# Side-chain swaps in an antibody against a stress-response A/B barrel protein

This site asks an antibody to cover oily side chains while accommodating the charges and backbone groups beside them. The target, a bacterial stress-response A/B barrel domain-containing protein, presents methionines and glutamates on a helical stretch, branched hydrophobic residues on strands, and largely polar loops.

Target sequence: MIRDRHRHHHRRRLHRPVTENNIMIRHIVLFRVIEGTPTERVQEAIDRLEALVDVIPGLHSLKAGIDIGIEGNFNFGLVAELEDRAALEVFSQDPSHMEVAMFILEFRKTTDIAILDLEM

Starting antibody Fv: VH: EVQLVQSGAEVKKPGSSVKVSCKASGGSFSRSLISWVRQAPGQGLEWMGVIFPLFDKTNYAQKFQGRVTITADESTSTAYMELSSLRSEDTAVYYCARLIFDFPYGTRILYWGQGTLVTVSS VL: NFMLTQPHSVSESPGKTVTISCTRSSGKIDDEYVQWYQQRPGSAPTTVIYDNNKRPSGVPDRFSGSIDSSSNSASLTISGLKTEDEADYYCQSTDSSPLAFVFGGGTKLTVL

The two are predicted to dock like this:
């Protein structure tokens, strides 16, 4: 059976809306680091996090960065944009993501993490 | 309920090796940490090492470095601990323990196997 | 590279409350989660507290865990002691560099 899947103008999905950024998930994670963590380790984690865009399906963007250093703030974090809730689940279970998460666990305060997931 | 099933008790001679298996069920085996912990008679829990099967990464307690080898077979969801150059003080109950790694949303729960008695005697 | 120090033994009467301490020798107790295990004679350990203060399903709410940053310690508290609580109790945390599990020496709880 041959199906035309290159364009959606010949196919209608009655129960699945197609909207630009209104059904995406914005995933925000904030971390604190163990005292004495070298900045170079944090930057490596950031680079590896941002590279996940190239390998994880449904991950549209990921931007990570180090806090500007205001006392009391978290130390680094990320903002990711995922296609939908299913893409968020794929992201959370992805082996490449888990490898970066294991690297971050070597230097983050494991007990101190903030997570916010927004529908956009 | 039992989620980790270990191989049966063994009697070994000094200088030999033992290989204990730990078959896991439930959850993702490859996304689990499998740790090996032993307990000599009347003593406390002593950590031996850990494997993260997804990445085939191991780390061993310094006391056992060079004598212990921890491996995993993802196709059978089984971890193995091999201890070589056995001595009488290696007589202990050997436990596998499973930590389910659920980053970033989950919590860590450690599950224990039933234990495997290894007796080293001449 | 840190150690977790527990008292060797504690005892208390049925119906009373006992607290078992777990003191971290270096680094901060708050950096990593602390677990607590109960081990009855002849049995494998079982988890009674994970992630500092959470109970697995089936563990009575008279078991609680806490962290004290000022003393760099964790505590297991058992209220309304029952004779069935007589066991060895172990705290455990994680060293993250490199990844290693660290167990306390264990505490024998006697219920008189």
């Amino acid at each position: 059976m041959i199906r035309d899947r290159h364009r959606h103008h010949h196919r209608r999905r009655l129960h699945r809306p197609v909207t630009e950024n209104n059904i995406m998930i914005r995933h925000i994670v904030l971390f604190r680091v163990i005292e004495g963590t070298p900045t170079e380790r944090v930057q490596e984690a950031i680079d590896r996090l941002e590279a996940l865009v190239d390998v994880i399906p449904g991950l549209h963007s990921l931007k990570a960065g180090i806090d500007i250093g205001i006392e009391g703030n978290f130390n680094f974090g990320l903002v990711a944009e995922l296609e939908d809730r299913a893409a968020l689940e794929v992201f959370s279970q992805d082996p490449s993501h888990m490898e970066v998460a294991m690297f971050i666990l070597e230097f983050r305060k494991t007990t101190d993490i903030a997570i916010l997931d927004l529908e956009m | 309920e039992v989620q980790l099933v270990q191989s049966g008790a063994e009697v070994k001679k000094p200088g030999s090796s033992v290989k204990v298996s730990c078959k896991a069920s439930g959850g993702s085996f490859s996304r689990s940490l499998i740790s090996w912990v032993r307990q000599a008679p009347g003593q406390g829990l002593e950590w031996m090492g850990v494997i993260f099967p997804l990445f085939d990464k191991t780390n061993y307690a310094q006391k056992f470095q060079g004598r212990v080898t921890i491996t995993a077979d993802e196709s059978t969801s089984t971890a193995y601990m091999e201890l070589s150059s056995l001595r009488s003080e290696d007589t202990a109950v050997y436990y596998c323990a499973r930590l389910i790694f659920d980053f970033p949303y989950g919590t860590r729960i450690l599950y224990w196997g039933q234990g495997t008695l290894v007796t080293v005697s001449s | 590279n840190f150690m977790l120090t527990q008292p060797h033994s504690v005892s208390e009467s049925p119906g009373k409350t006992v607290t078992i301490s777990c003191t971290r020798s270096s680094g901060k107790i708050d950096d990593e989660y602390v677990q607590w295990y109960q081990q009855r004679p002849g049995s494998a350990p079982t988890t009674v507290i994970y992630d500092n203060n959470k109970r697995p399903s089936g563990v009575p709410d008279r078991f609680s865990g806490s962290i004290d940053s000022s003393s760099n310690s964790a505590s297991l508290t058992i209220s309304g002691l029952k004779t069935e609580d007589e066991a060895d109790y172990y705290c455990q945390s994680t060293d993250s560099s490199p990844l290693a599990f660290v167990f306390g020496g264990g505490t024998k709880l006697t219920v008189l």

Numbering is sequential along each chain. All structures and outcomes here are computed from predicted interfaces, not measured. Each candidate makes one swap in the template, the best design so far.

## Heavy-chain Phe55His

Phe55His, in CDR-H2, ranks worse. Phenylalanine lies against target Met98 and Glu99, whereas histidine keeps only Glu99. The smaller, more polar ring is probably a poorer cover for methionine.

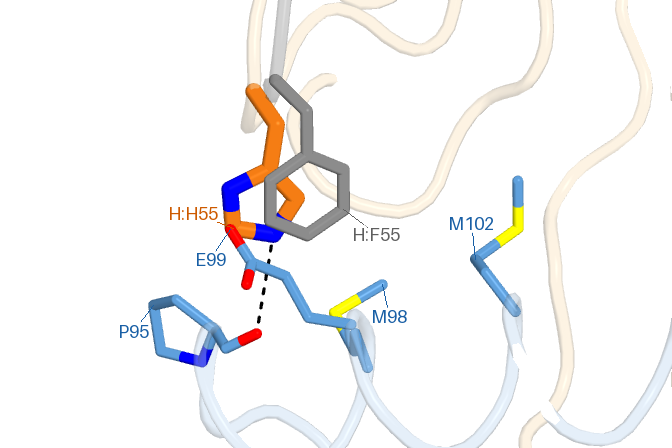
Heavy-chain Phe55His, with the old side chain gray, the new one orange, and target Pro95, Met98, Glu99 and Met102 blue. Dashes in these pictures mark polar contacts in a single prediction; the text goes by what most predictions agree on, which may be fewer bonds.

## Heavy-chain Pro104Arg

With Pro104Arg, in CDR-H3, computed binding goes up sharply, and this candidate becomes the template. Both residues touch target Ile115, but heavy-chain Arg104 and Phe103 now each form a backbone hydrogen bond to target Arg108. Proline restricts backbone geometry, so removing it may let the loop settle into a better shape.

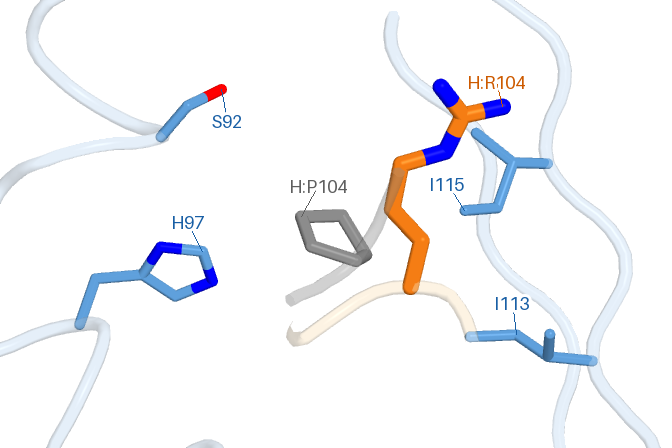
Heavy-chain Pro104Arg with target Ser92, His97, Ile113 and Ile115.

## Heavy-chain Arg31Leu

The CDR-H1 swap Arg31Leu is inferior by the score. Leucine preserves contact with target Met98 but gives up Gln93, including a hydrogen bond to its backbone that a hydrocarbon side chain cannot make. Losses elsewhere, among them the bond from heavy-chain Phe103 to target Arg108, may add to the cost.

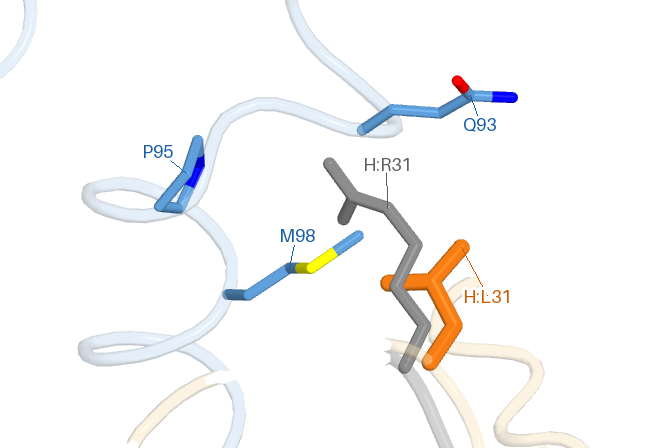
Heavy-chain Arg31Leu with target Gln93, Pro95 and Met98.

## Light-chain Asp31Glu

Asp31Glu, in CDR-L1, ranks about level, so the template stays. Glutamate retains the salt bridge to target Lys109 and the backbone pairing with Thr110, while its packing shifts from Ile34 to Lys109. With the charge preserved, the extra methylene appears tolerable.

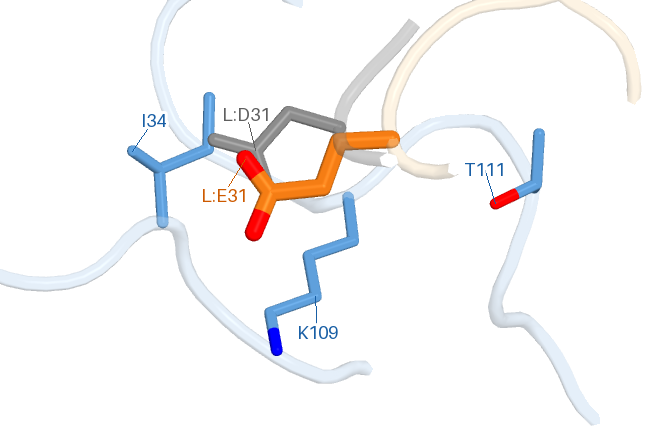
Light-chain Asp31Glu with target Ile34, Lys109 and Thr111.

## Light-chain Tyr33Asn

Computed binding holds steady with Tyr33Asn in CDR-L1. Tyrosine rests against target Thr110 and Thr111, while the shorter asparagine reaches only Thr111. Gains elsewhere, including a salt bridge from light-chain Asp30 to target Lys109, may compensate. The template keeps tyrosine.

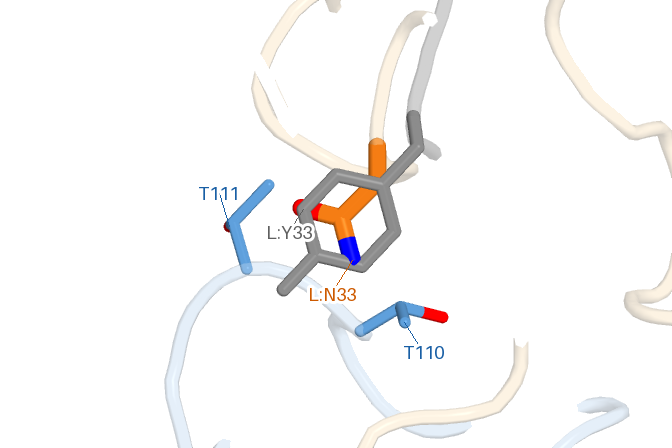
Light-chain Tyr33Asn with target Thr110 and Thr111.

## Heavy-chain Arg31Lys

Arg31Lys is comparable by the score and is not adopted. Lysine still touches target Met98 and hydrogen-bonds to Gln93, though no longer to its backbone. Set beside the leucine result, this suggests that the position favors a long hydrogen-bond donor.

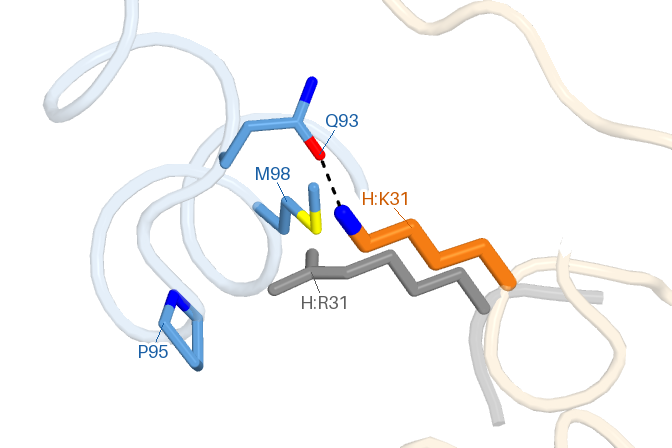
Heavy-chain Arg31Lys with target Gln93, Pro95 and Met98.

## Light-chain Asp30Ser

Asp30Ser, in CDR-L1, leaves the ranking essentially unchanged, and aspartate stays. The hydrogen bond to target Thr111 survives, as one might expect of a backbone interaction. Neighboring light-chain Asp31 loses its contact with target Ile34 and its salt bridge to Lys109, so neither seems essential.

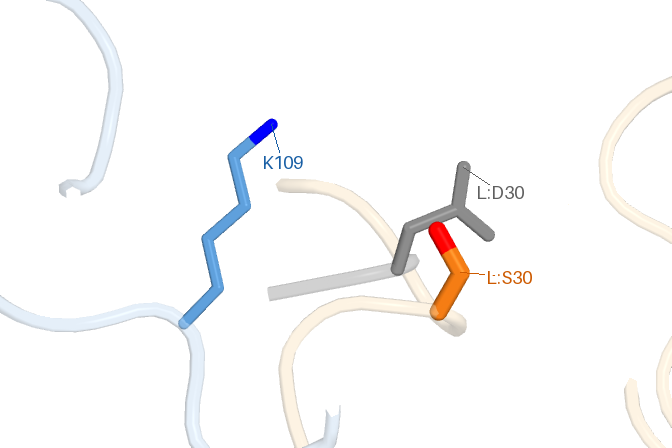
Light-chain Asp30Ser with target Lys109.

## Heavy-chain Leu99Ala

Leu99Ala, in CDR-H3, ranks better and joins Arg104 in the template. Neither leucine nor alanine makes lasting contact with the target, but nearby rings change partners. Heavy-chain Phe103 trades target Met98 and Ala101 for His97 and Ile115, while heavy-chain Phe101 picks up target Ala101. The benefit is presumably indirect, with the smaller side chain giving the loop room to reposition.

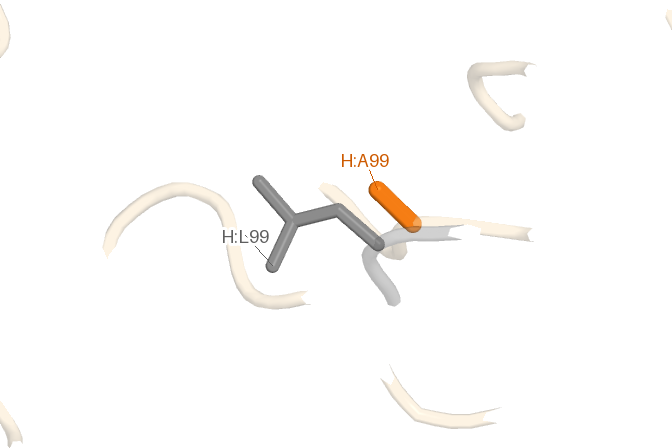
Heavy-chain Leu99Ala, with no target residue near enough to draw.

## Heavy-chain Arg104Pro

With the reversal Arg104Pro, computed binding goes down sharply, so arginine remains. Proline keeps the backbone hydrogen bond to target Arg108 and touches Ile113 as well as Ile115, so its own contacts do not explain the drop. Heavy-chain Phe103, however, loses both its bond to target Arg108 and its contact with Ile115. Proline likely does its harm by constraining its neighbor.

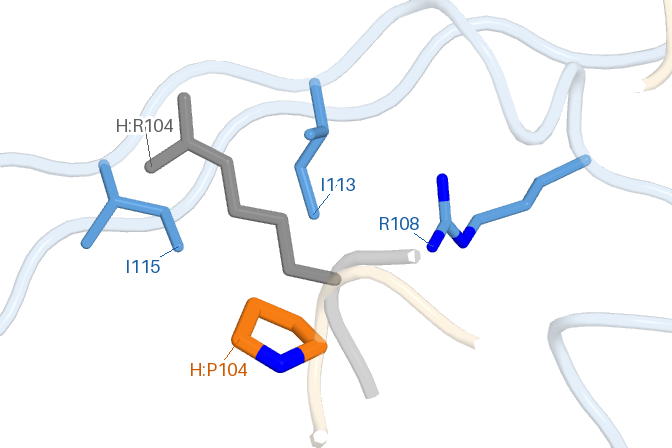
Heavy-chain Arg104Pro with target Arg108, Ile113 and Ile115.

## Heavy-chain Phe103Trp

The CDR-H3 swap Phe103Trp is superior by the score and is carried forward. Tryptophan keeps the contacts with target His97 and Ile115 and the backbone bond to Arg108, and adds His27, Val29, Ser92 and Ile113. Its larger ring system appears to fill a space between the target's helical stretch and strands that phenylalanine only partly occupies.

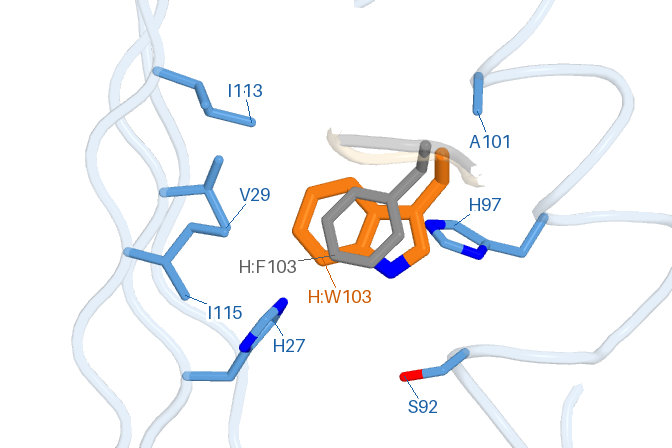
Heavy-chain Phe103Trp with target His27, Val29, Ser92, His97, Ile113 and Ile115.

## Light-chain Glu32Arg

Glu32Arg, a charge reversal in CDR-L1, ranks alongside the template and is set aside. Arginine maintains the hydrogen bond to target Thr110 and adds others to the backbone of Leu105, Glu106 and Arg108. The cost of stripping water from a flexible, charged side chain and holding it still may cancel those gains.

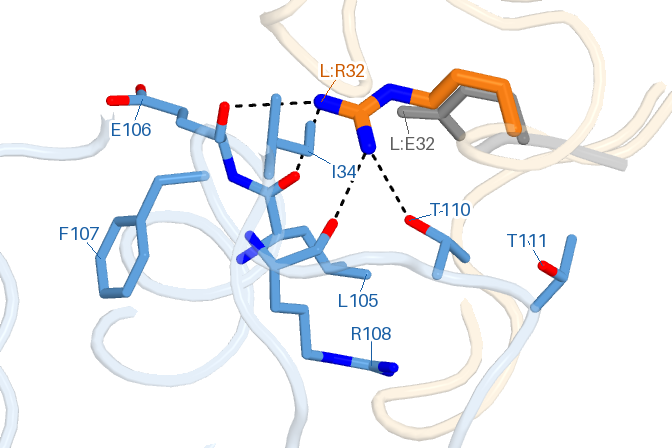
Light-chain Glu32Arg with target Leu105, Glu106, Arg108 and Thr110.

## Heavy-chain Leu54Tyr

Leu54Tyr, in CDR-H2, makes little difference to computed binding, and leucine stays. Leucine meets target Pro95 and Met98, whereas tyrosine meets only Pro95. Aromatic rings often sit well against proline, which may offset the lost methionine contact.

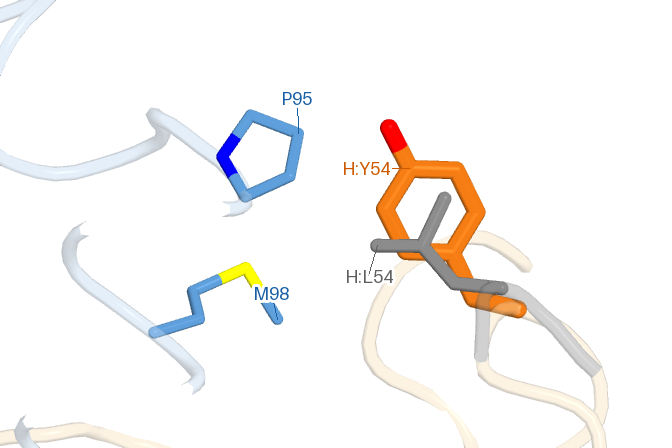
Heavy-chain Leu54Tyr with target Pro95 and Met98.

## Heavy-chain Arg104Ile

Arg104Ile is roughly equal by the score, leaving the template as it is. Isoleucine reproduces both the backbone bond to target Arg108 and the contact with Ile115, and light-chain Asp30 gains a salt bridge to target Lys109. Since an uncharged residue serves as well, the earlier gain here probably owes more to removing proline than to adding charge.

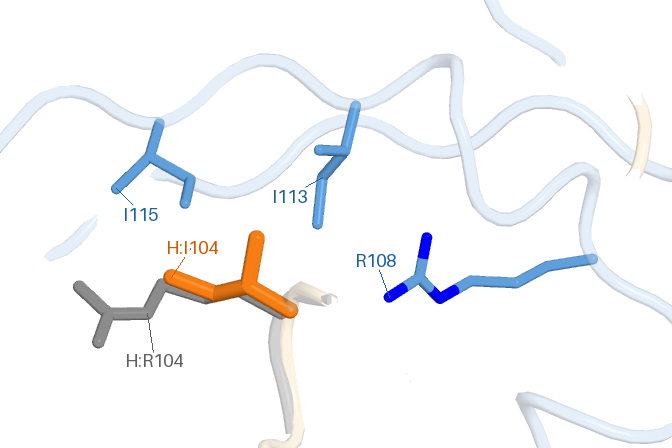
Heavy-chain Arg104Ile with target Arg108, Ile113 and Ile115.

## Light-chain Lys28His

Lys28His, in CDR-L1, ranks about the same and is not kept. Although lysine forms a salt bridge with target Glu35 in the starting design, it only grazes that residue in the current template, as does histidine. There seems to be little to lose.

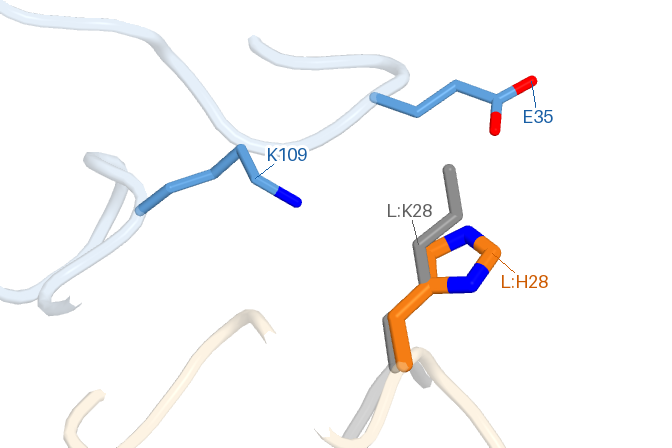
Light-chain Lys28His with target Glu35 and Lys109.

## Heavy-chain Gly106Tyr

Computed binding goes down with Gly106Tyr in CDR-H3, so glycine remains. Glycine merely brushes target Leu105 and Thr110, while tyrosine sits against Leu105 and new contacts appear elsewhere. Yet heavy-chain Trp103 loses its backbone bond to target Arg108. The loop may need glycine's small size or backbone freedom more than it needs extra packing.

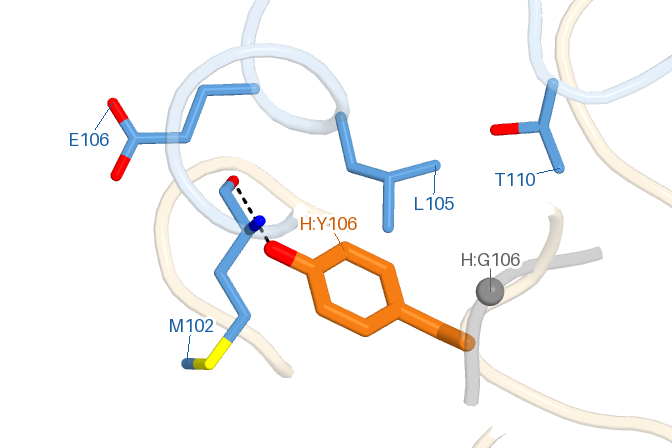
Heavy-chain Gly106Tyr with target Met102, Leu105, Glu106 and Thr110.

## Light-chain Ser96Ala

Ser96Ala, in CDR-L3, is on a par with the template, which keeps serine. Both residues only skim target Leu105 and Glu106. The starting design's hydrogen bond to the Glu106 backbone is already absent, which may explain why the hydroxyl is dispensable.

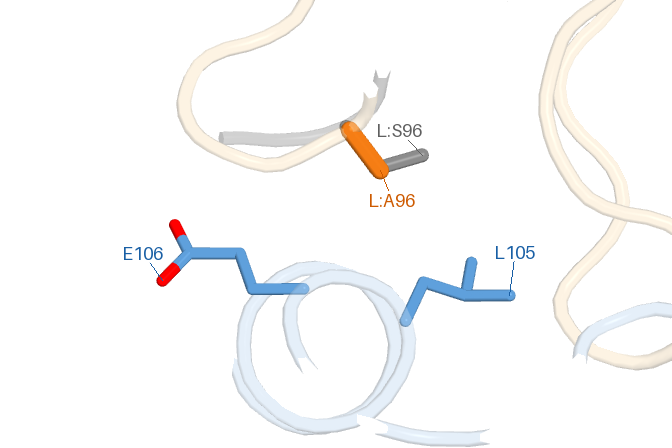
Light-chain Ser96Ala with target Leu105 and Glu106.

## Heavy-chain Leu99Ala/Phe103Trp/Pro104Arg

The best design overall carries heavy-chain Leu99Ala/Phe103Trp/Pro104Arg with the light chain unchanged. It ranks far better than the start, and its interface is predicted with confidence.

Final sequence: VH: EVQLVQSGAEVKKPGSSVKVSCKASGGSFSRSLISWVRQAPGQGLEWMGVIFPLFDKTNYAQKFQGRVTITADESTSTAYMELSSLRSEDTAVYYCARAIFDWRYGTRILYWGQGTLVTVSS VL: NFMLTQPHSVSESPGKTVTISCTRSSGKIDDEYVQWYQQRPGSAPTTVIYDNNKRPSGVPDRFSGSIDSSSNSASLTISGLKTEDEADYYCQSTDSSPLAFVFGGGTKLTVL

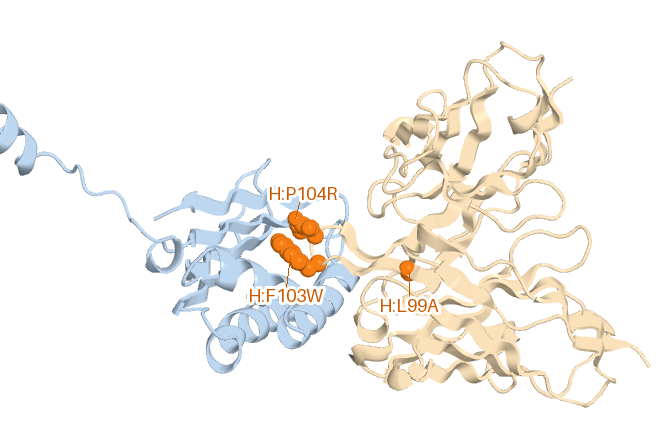
The final complex, with the target pale blue, the antibody pale orange, and the side chains changed by heavy-chain Leu99Ala/Phe103Trp/Pro104Arg as orange spheres.

## What this target wants from a binder

The predictions favor a CDR-H3 that places a large aromatic, heavy-chain Trp103, against target His27, Val29, His97, Ile113 and Ile115 while its backbone bonds to Arg108. Every candidate that loses this bond ranks worse. Around it, the heavy chain does best with a small residue at 99, arginine or isoleucine at 104, and glycine at 106.

Along the helical stretch, the predictions favor hydrophobic cover for target Met98 and Met102, supplied by heavy-chain Phe52, Phe55 and Phe101, although only Phe55 is tested. A long donor at heavy-chain 31, either arginine or lysine, suits target Gln93. Light-chain residues 30 to 33 hold the target loop from Lys109 to Thr111, partly through backbone bonds, and tolerate each swap tried without improving the ranking.

The heavy-chain choices to avoid are proline at 104 above all, then a bulky ring at 106, a smaller polar ring at 55, and a purely hydrophobic side chain at 31.